# Editing a nanobody against a Lachnospiraceae NUDIX protein

The target is a NUDIX domain-containing protein from Lachnospiraceae.

Target sequence: MTVGCGVLIENEKGEVLLQKRSDTGEWCVPGGALEPGETYIEAATRELSEEVGIKVSDLKLFGLYSGDDREIHYPNGDVVYSLSVIFITKSFTGEISNSDSEVLDHRFFDKNSIPKELFYADARPILDWAKGKKEITVE

Starting nanobody, numbered sequentially along the chain: QVQLVESGGGLVRTGGSLRLSCAASGSIGGFLWMKWYRQAPGLQREWIATIFAGDLTLYASSVEGRFTGSRENEETVYLYLNNLEPEDTAVYYCEVLAKLGFARYWGQGTQVTVSS

Computed backbone of the complex, before any changes:
């Protein structure tokens, strides 16, 4: 069992940053697994720096996601049950880059133009964001 | 052996409604998602809807507000087609990402024909 820490990053146009996975070609929320000894915010901040090349700040809790759709299948055959902690922020600095070989692309999407190929484990937080949900999700 | 089967297609007048079904004929252990596509004559296959586990849905802008996807059970989804227009004439297909074996299956399609 792992805890994934992801960040919904909004730009000035009100678009959200998604990243395209190299293994499936599906779009997901940038983030990664919590390491022993890290807080949730430390993990999210570290992962955005590693995957996207940016520094995020002023992270606010968007939602907690668990339950039926949390089984993640990796290309090496590993299967991991992954709980998700999702943050949201408008505050980031730096240039978005494709420095991680596990990511094909990063792109901002308008709420009305969410890509059809969503990674199933991130579909709920992405679509909750697109619908303008204001209450923190606890699933 | 798993087969994914679409049904419910047919001939309907403009403004009419149909309910399409997509069902697995063997055990798939539930699904991570089921997707609906359509292919009109001479056109490329178009994605139109995704039904995720947990009844979360995503629609193409061309059908949003008119088509509704829903989960019947672990192996079956519906697509309700409302206010149909001649432009909705196509073969409708479903695709599944099954939990069992993490396998993808396609159906053979069901014809929808909308007459004026």
């Amino acid at each position: 069992m792992t805890v994934g820490c992801g960040v919904l990053i909004e730009n000035e146009k009100g678009e959200v940053l998604l990243q395209k996975r190299s293994d499936t070609g599906e779009w997901c929320v940038p983030g990664g697994a919590l390491e022993p000894g890290e807080t949730y915010i430390e993990a999210a901040t570290r992962e955005l720096s590693e995957e996207v090349g940016i520094k995020v700040s002023d992270l606010k809790l968007f939602g907690l996601y668990s339950g039926d759709d949390r089984e993640i299948h990796y290309p090496n055959g590993d299967v991991v049950y992954s709980l998700s902690v999702i943050f949201i922020t408008k505050s980031f600095t730096g240039e978005i880059s494709n420095s991680d070989s596990e990511v094909l692309d990063h792109r901002f999407f308008d709420k009305n133009s969410i890509p059809k190929e969503l990674f199933y484990a991130d579909a709920r937080p992405i679509l909750d964001w697109a619908k303008g949900k204001k209450e923190i999700t606890v699933e | 052996q798993v087969q994914l089967v679409e049904s419910g297609g047919g001939l309907v007048r403009t403004g009419g409604s149909l309910r399409l079904s997509c069902a697995a004929s063997g055990s798939i252990g539930g699904f991570l998602w089921m997707k609906w596509y359509r292919q009109a004559p001479g056109l490329q296959r178009e994605w139109i809807a995704t039904i995720f586990a947990g009844d979360l849905t995503l629609y193409a802008s061309s059908v949003e507000g008119r088509f509704t996807g829903s989960r019947e059970n672990e192996e079956t989804v519906y697509l309700y087609l409302n206010n149909l227009e001649p432009e909705d004439t196509a073969v409708y297909y479903c695709e599944v990402l099954a939990k069992l074996g993490f396998a993808r299956y396609w159906g053979q399609g069901t014809q929808v024909t909308v007459s004026s």

All structures and binding effects here are predicted by computation, and none has been measured.

1. Here's the takeaway for L32H/F52Y/L58R: predicted binding improves, and this variant becomes the current lead. In the nanobody's CDR1, L32 only packed against the target's Y120, while histidine keeps that contact and also packs against and hydrogen-bonds to the target's D69. In CDR2, Y52 rests on the same helix residues as the phenylalanine did, Y120 and A123. R58 trades leucine's contacts with the target's K116 and L118 for packing on I114 and L127, plus hydrogen bonds to the backbone of I114 and P115. Elsewhere, the nanobody's W33, A53 and L97 pick up the target's E26, D69 and Y120, respectively. The added polar contacts plausibly help, but the edits arrive together, so none can take the credit alone.

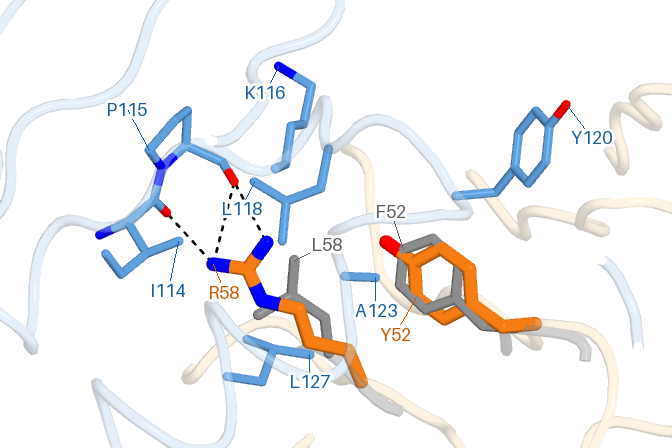
L58R and F52Y near the target's I114, P115, Y120 and A123, with old side chains in gray, new ones in orange and target residues in blue. In every panel, a dashed line is a polar contact in that particular model; a bond that most other predictions lack is treated as absent in the text.

2. Relative to the current lead, F102N seems to leave predicted complex formation about the same, so it is not carried forward. F102, in CDR3, lies against the target's T24, H73 and Y120. The smaller, polar asparagine reaches only H73, and the nanobody's K99 also loses its salt bridge to the target's D69. That so much can go at no clear cost suggests the phenyl ring contributes little overall.

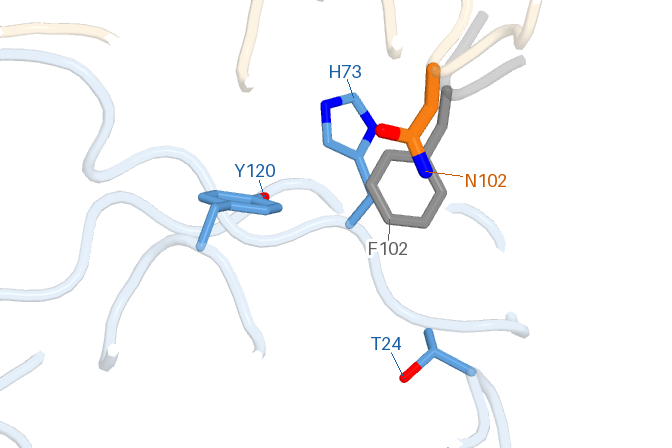
F102N with the target's T24, H73 and Y120.

3. With K35Q, affinity for the target will probably stay put, and the lead keeps its lysine. This CDR1 residue formed a salt bridge with the target's E117 in the starting design, but in the current lead it only grazes K116 and E117. Glutamine makes no lasting contact at all. A charge that is hardly engaged presumably costs little to remove.

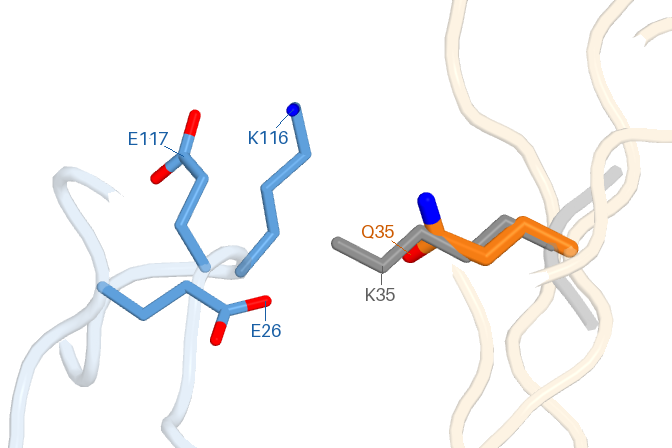
K35Q with the target's E26, K116 and E117.

4. Variant L56I, modelled against the target, shows a loss in affinity and is dropped. L56, in CDR2, lies along a target helix, touching A123, R124 and L127, whereas isoleucine holds on to R124 alone. The two side chains are the same size and similarly hydrophobic, so shape is the likely difference. Isoleucine branches right next to the backbone, while leucine branches one carbon farther out, which may let it spread across the helix surface.

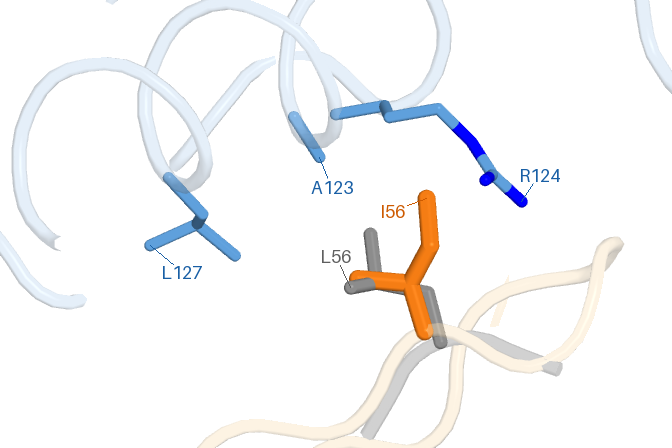
L56I with the target's A123, R124 and L127.

5. Introducing R104L into the nanobody lowers its predicted affinity, so the arginine stays. R104, in CDR3, forms a salt bridge with E26 on a strand of the target. Leucine is shorter and uncharged, and finds nothing on the target to settle against. The simplest reading is that the charge pair is worth having, even though the nanobody's W33 also hydrogen-bonds to E26 in the lead.

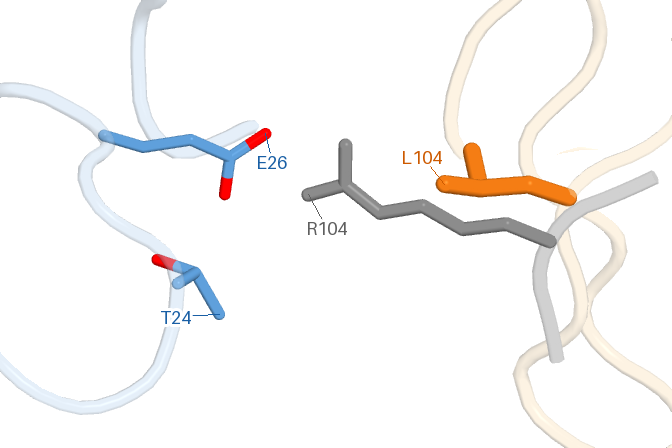
R104L with the target's T24 and E26.

6. For the K99I variant, we'd expect binding to be far weaker than the current lead's, and the edit is discarded. K99, in CDR3, forms salt bridges with D68 and D69, neighboring aspartates in a target loop. With isoleucine there, the prediction no longer settles on a reliable complex, so there are no new contacts to read. A hydrophobic side chain cannot offset those negative charges, and the loss of that pairing is the likely cause.

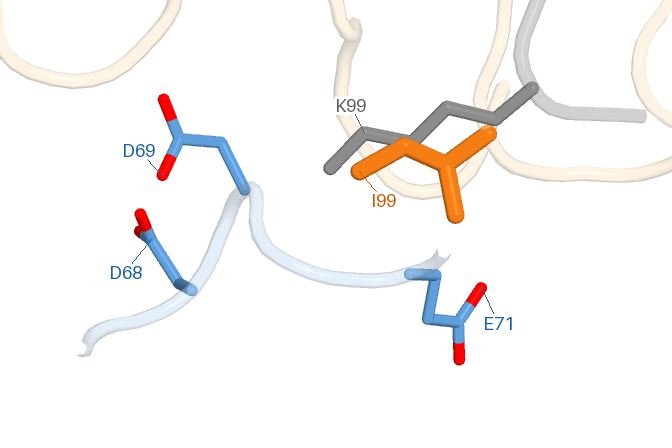
K99I with the target's D68, D69 and E71.

7. The takeaway for Y52R is that predicted binding deteriorates sharply, and the lead is unchanged. The nanobody's Y52 sets its ring against the target's Y120 and A123, as phenylalanine did in the starting design. The arginine variant cannot be placed on the target with any confidence. A flexible, charged side chain is probably a poor substitute for a rigid aromatic ring on this largely nonpolar patch.

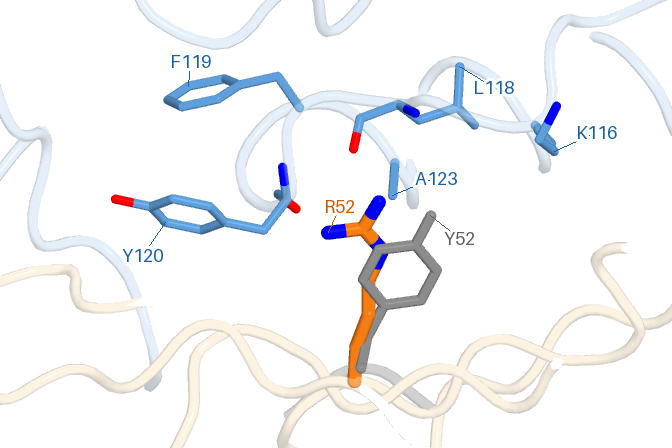
Y52R, laid onto the earlier design's pose, with the target's L118, Y120 and A123.

8. Compared with the current lead, R58Y is predicted to favor complex formation, and it becomes the new lead. Arginine at this CDR2 position hydrogen-bonded to the backbone of the target's I114 and P115 and packed against I114 and L127. Tyrosine gives up the bond to P115, keeps the rest, and adds L118, which the original leucine also touched. It seems to combine what the earlier residues offered: a hydrophobic body for a cluster of aliphatic side chains, and a polar tip for the exposed backbone. A positive charge is apparently unnecessary here.

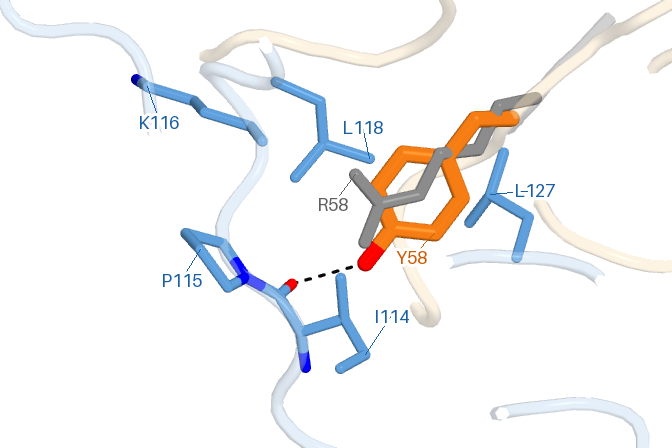
R58Y with the target's I114, P115, L118 and L127.

9. With H32K, affinity for the target will probably fall a long way, so the histidine is retained. The nanobody's H32 hydrogen-bonds to the target's D69 and packs against both D69 and Y120. A lysine might look like a natural partner for an aspartate, yet in the model it leaves D69 and bonds to the backbone of E71, while still touching Y120. The position may need a side chain that fits snugly against D69 more than it needs a charge, though the contacts only partly explain so large a drop.

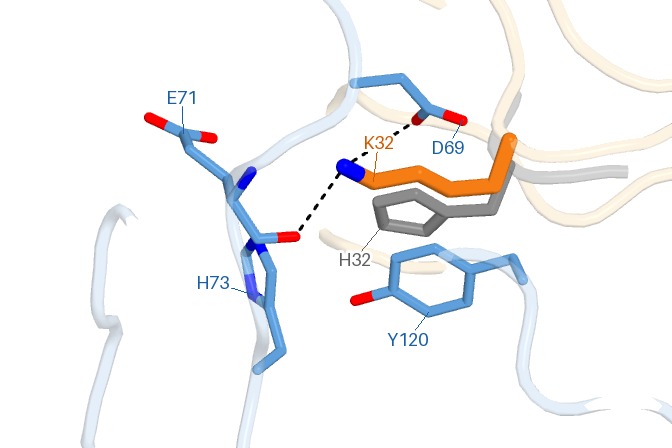
H32K with the target's D69, E71, H73 and Y120.

10. Variant Y52L comes out with a large loss in predicted affinity and is set aside. Where the nanobody's tyrosine sat against the target's Y120 and A123, leucine yields no dependable binding arrangement. Leucine is uncharged and hydrophobic, so the trouble with arginine in round 7 was probably more than its charge. Both replacements lack the broad, flat face that phenylalanine and tyrosine share.

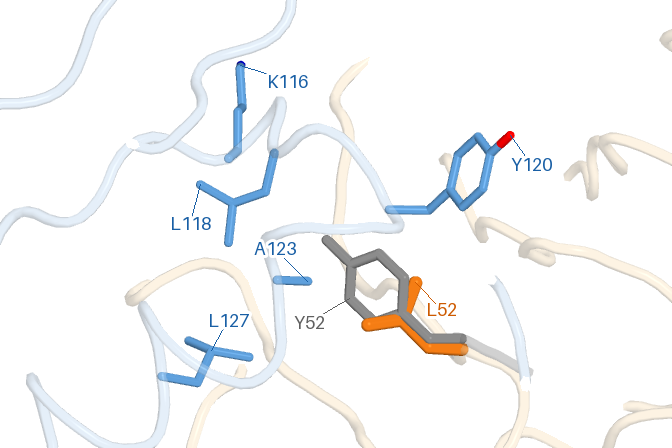
Y52L with the target's L118, Y120 and A123.

11. Introducing K99Y into the nanobody greatly lowers its predicted affinity, and the lysine stays. As with isoleucine, the modelled complex becomes too uncertain to interpret. Tyrosine can donate a hydrogen bond, but it is bulky and neutral, and cannot reproduce lysine's salt bridges to the target's D68 and D69. Since two quite different uncharged residues fare so poorly, the positive charge is probably what this loop responds to.

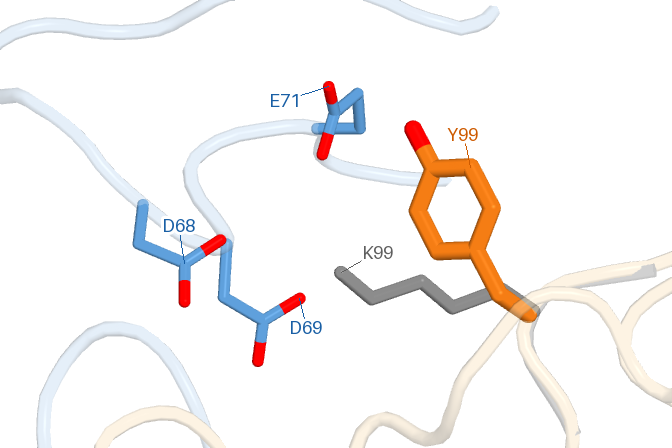
K99Y, laid onto the earlier design's pose, with the target's D68, D69 and E71.

12. For the L56V variant, we'd expect much weaker binding than the current lead's, so it goes no further. Leucine spans the target's A123, R124 and L127, while the valine variant has no clearly defined position on the target. Valine branches next to the backbone, like isoleucine, and is a carbon smaller. The order of leucine, then isoleucine, then valine fits the idea that this position needs enough reach, in the right shape, to cover the helix.

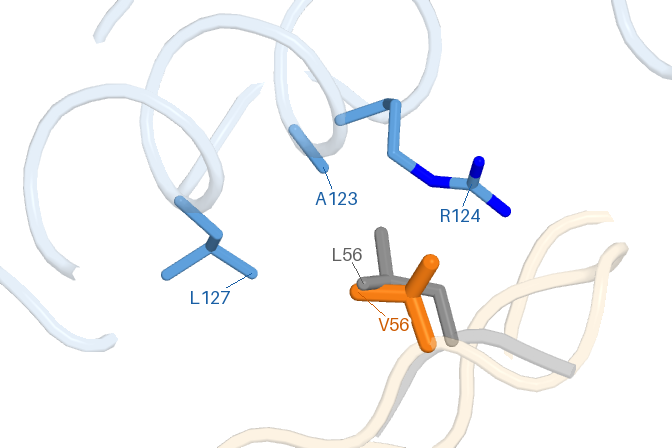
L56V with the target's A123, R124 and L127.

13. Here's the takeaway for H32Y: predicted binding holds steady, and the lead keeps H32. Tyrosine preserves the packing on the target's D69 and Y120, and extends to E71 and H73, both packing against and hydrogen-bonding to them. In exchange, the hydrogen bond to D69 disappears, as does the salt bridge from the nanobody's K99 to the target's D68. The gains and losses may simply cancel. Histidine and tyrosine both keep a ring against D69, which could be why they fare better than lysine.

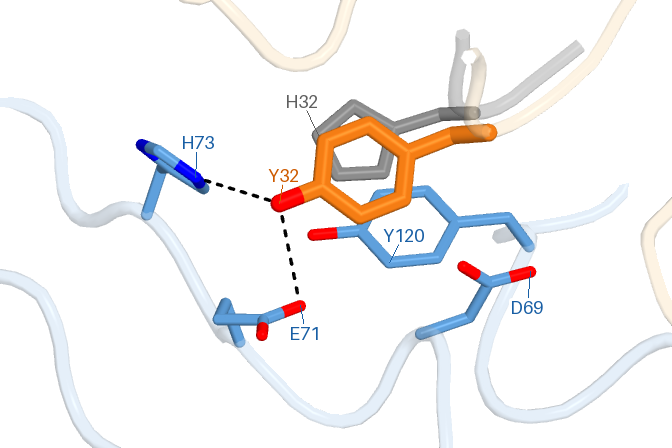
H32Y with the target's D69, E71, H73 and Y120.

14. Relative to the current lead, which now carries Y58, F102N seems to favor complex formation in the prediction, and this variant takes over as lead. Phenylalanine here touches the target's H73 and Y120, and asparagine touches only H73, so the contacts do not explain the gain. One difference from round 2, where the same edit was neutral, is that the nanobody's K99 does not lose its salt bridge to the target's D69. An edit's predicted effect can evidently vary with the design it is made in.

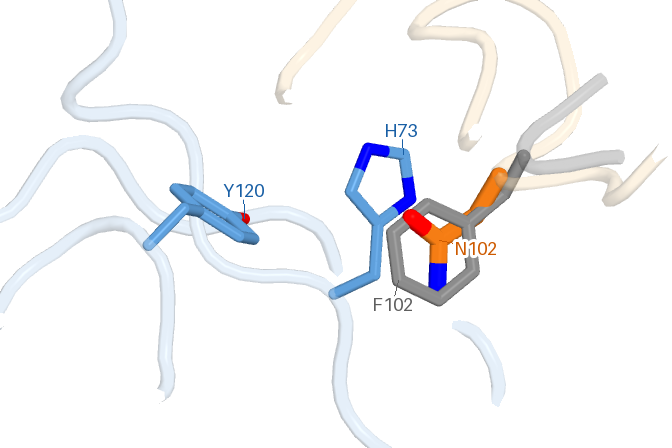
F102N with the target's H73 and Y120.

15. With Y52H, affinity for the target will probably drop steeply, and the tyrosine remains. The variant gives no trustworthy model of the complex to compare with tyrosine's packing on the target's Y120 and A123. Histidine is flat and aromatic, but its ring is smaller and more polar. Taken with the arginine and leucine results, this suggests that the site needs the larger, more hydrophobic six-membered ring.

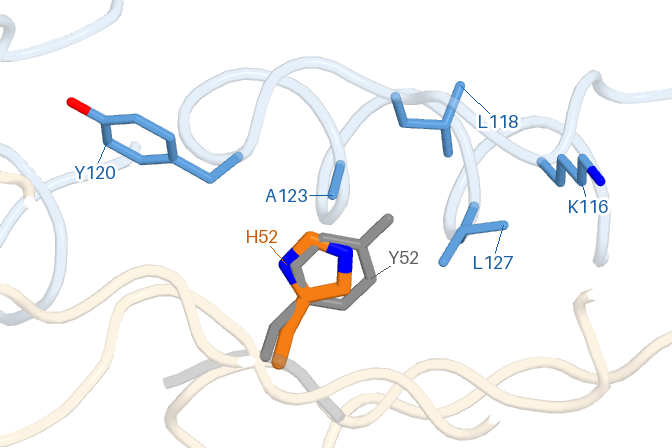
Y52H with the target's L118, Y120 and A123.

16. Variant N102K shows a loss in computed affinity and is not kept. Lysine packs against the target's H73 just as asparagine does, and the differences appear elsewhere in CDR3. The nanobody's L97 loses touch with the target's Y120, and its R104 loses the salt bridge to E26. One possibility is that another positive charge, close to K99 and R104, unsettles the loop in a way that neutral asparagine and phenylalanine do not.

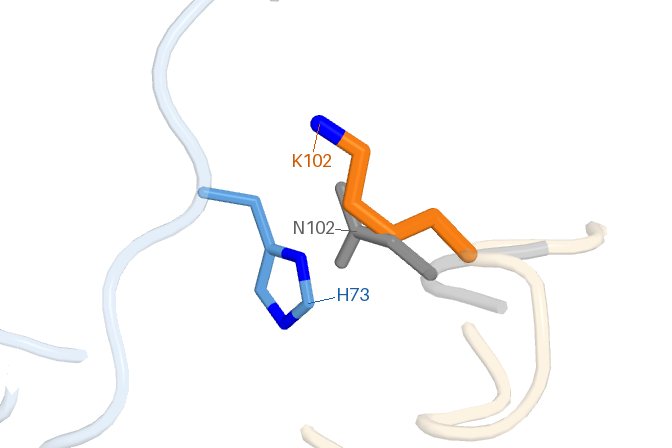
N102K with the target's H73.

17. Introducing K35L/L56Y/L97R into the nanobody lowers its predicted affinity by a wide margin, and the lead stands. In CDR1, L35 makes no stable contact where lysine made only a glancing one. In CDR2, Y56 keeps the target's R124 and L127 and hydrogen-bonds to D128, but loses A123. In CDR3, R97 abandons the target's Y120 for a salt bridge with E26 and a hydrogen bond to the backbone of T24. The whole nanobody shifts: its H32 leaves the target's D69 for H73, its A53 picks up Y120, and its Y58 loses L118. The new polar contacts apparently fail to make up for the disturbed fit, though no single edit can be blamed.

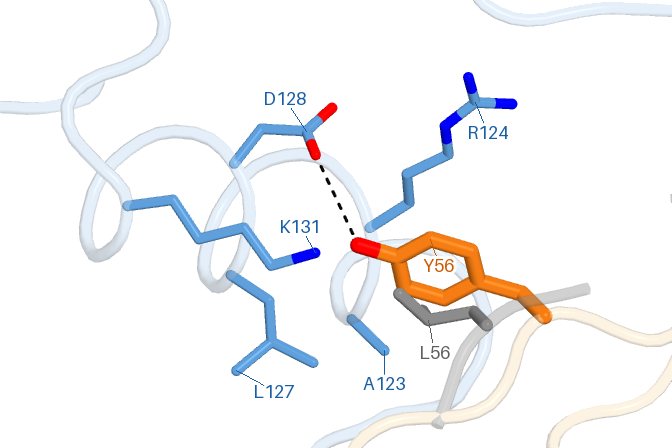
L56Y with the target's A123, R124, L127 and D128.

The best design overall is the lead from round 14, which differs from the start by L32H/F52Y/L58Y/F102N. It is predicted to bind far better than the starting nanobody, and its interface is modelled with confidence.

Final sequence: QVQLVESGGGLVRTGGSLRLSCAASGSIGGFHWMKWYRQAPGLQREWIATIYAGDLTYYASSVEGRFTGSRENEETVYLYLNNLEPEDTAVYYCEVLAKLGNARYWGQGTQVTVSS

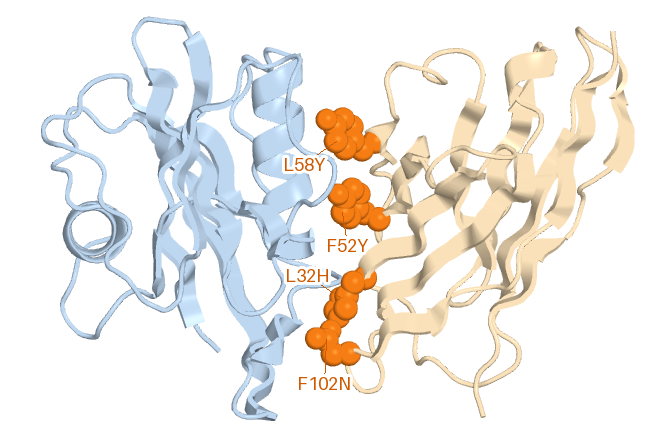
The whole final complex, with the target in pale blue, the nanobody in pale orange and the side chains that differ from the start as orange spheres.

So what does this target want from a binder? On its helical surface, the predictions favor well-shaped hydrophobic packing. That means a six-membered aromatic ring at nanobody position 52 against the target's Y120 and A123, and leucine at 56 across A123, R124 and L127. At 58 they favor tyrosine, which covers the target's I114, L118 and L127 while hydrogen-bonding to the backbone. The nanobody's L97 and framework W47 add packing on the target's Y120 and K116, respectively, though neither was tested alone.

At the target's acidic sites, the predictions favor specifically placed positive charges: the nanobody's K99 for D68 and D69, and its R104 for E26. Position 32 does best with a polar ring, histidine or tyrosine, against the target's D69 and Y120. Position 102 suits a neutral residue, with asparagine ahead in the final background, and position 35 accepts glutamine as readily as lysine.

The predictions argue against removing the charge at nanobody position 99 or 104, putting arginine, leucine or histidine at 52, or using isoleucine or valine at 56. They also disfavor lysine at 32 or 102, so positive charge seems to help only where it can actually pair with one of the target's acidic residues.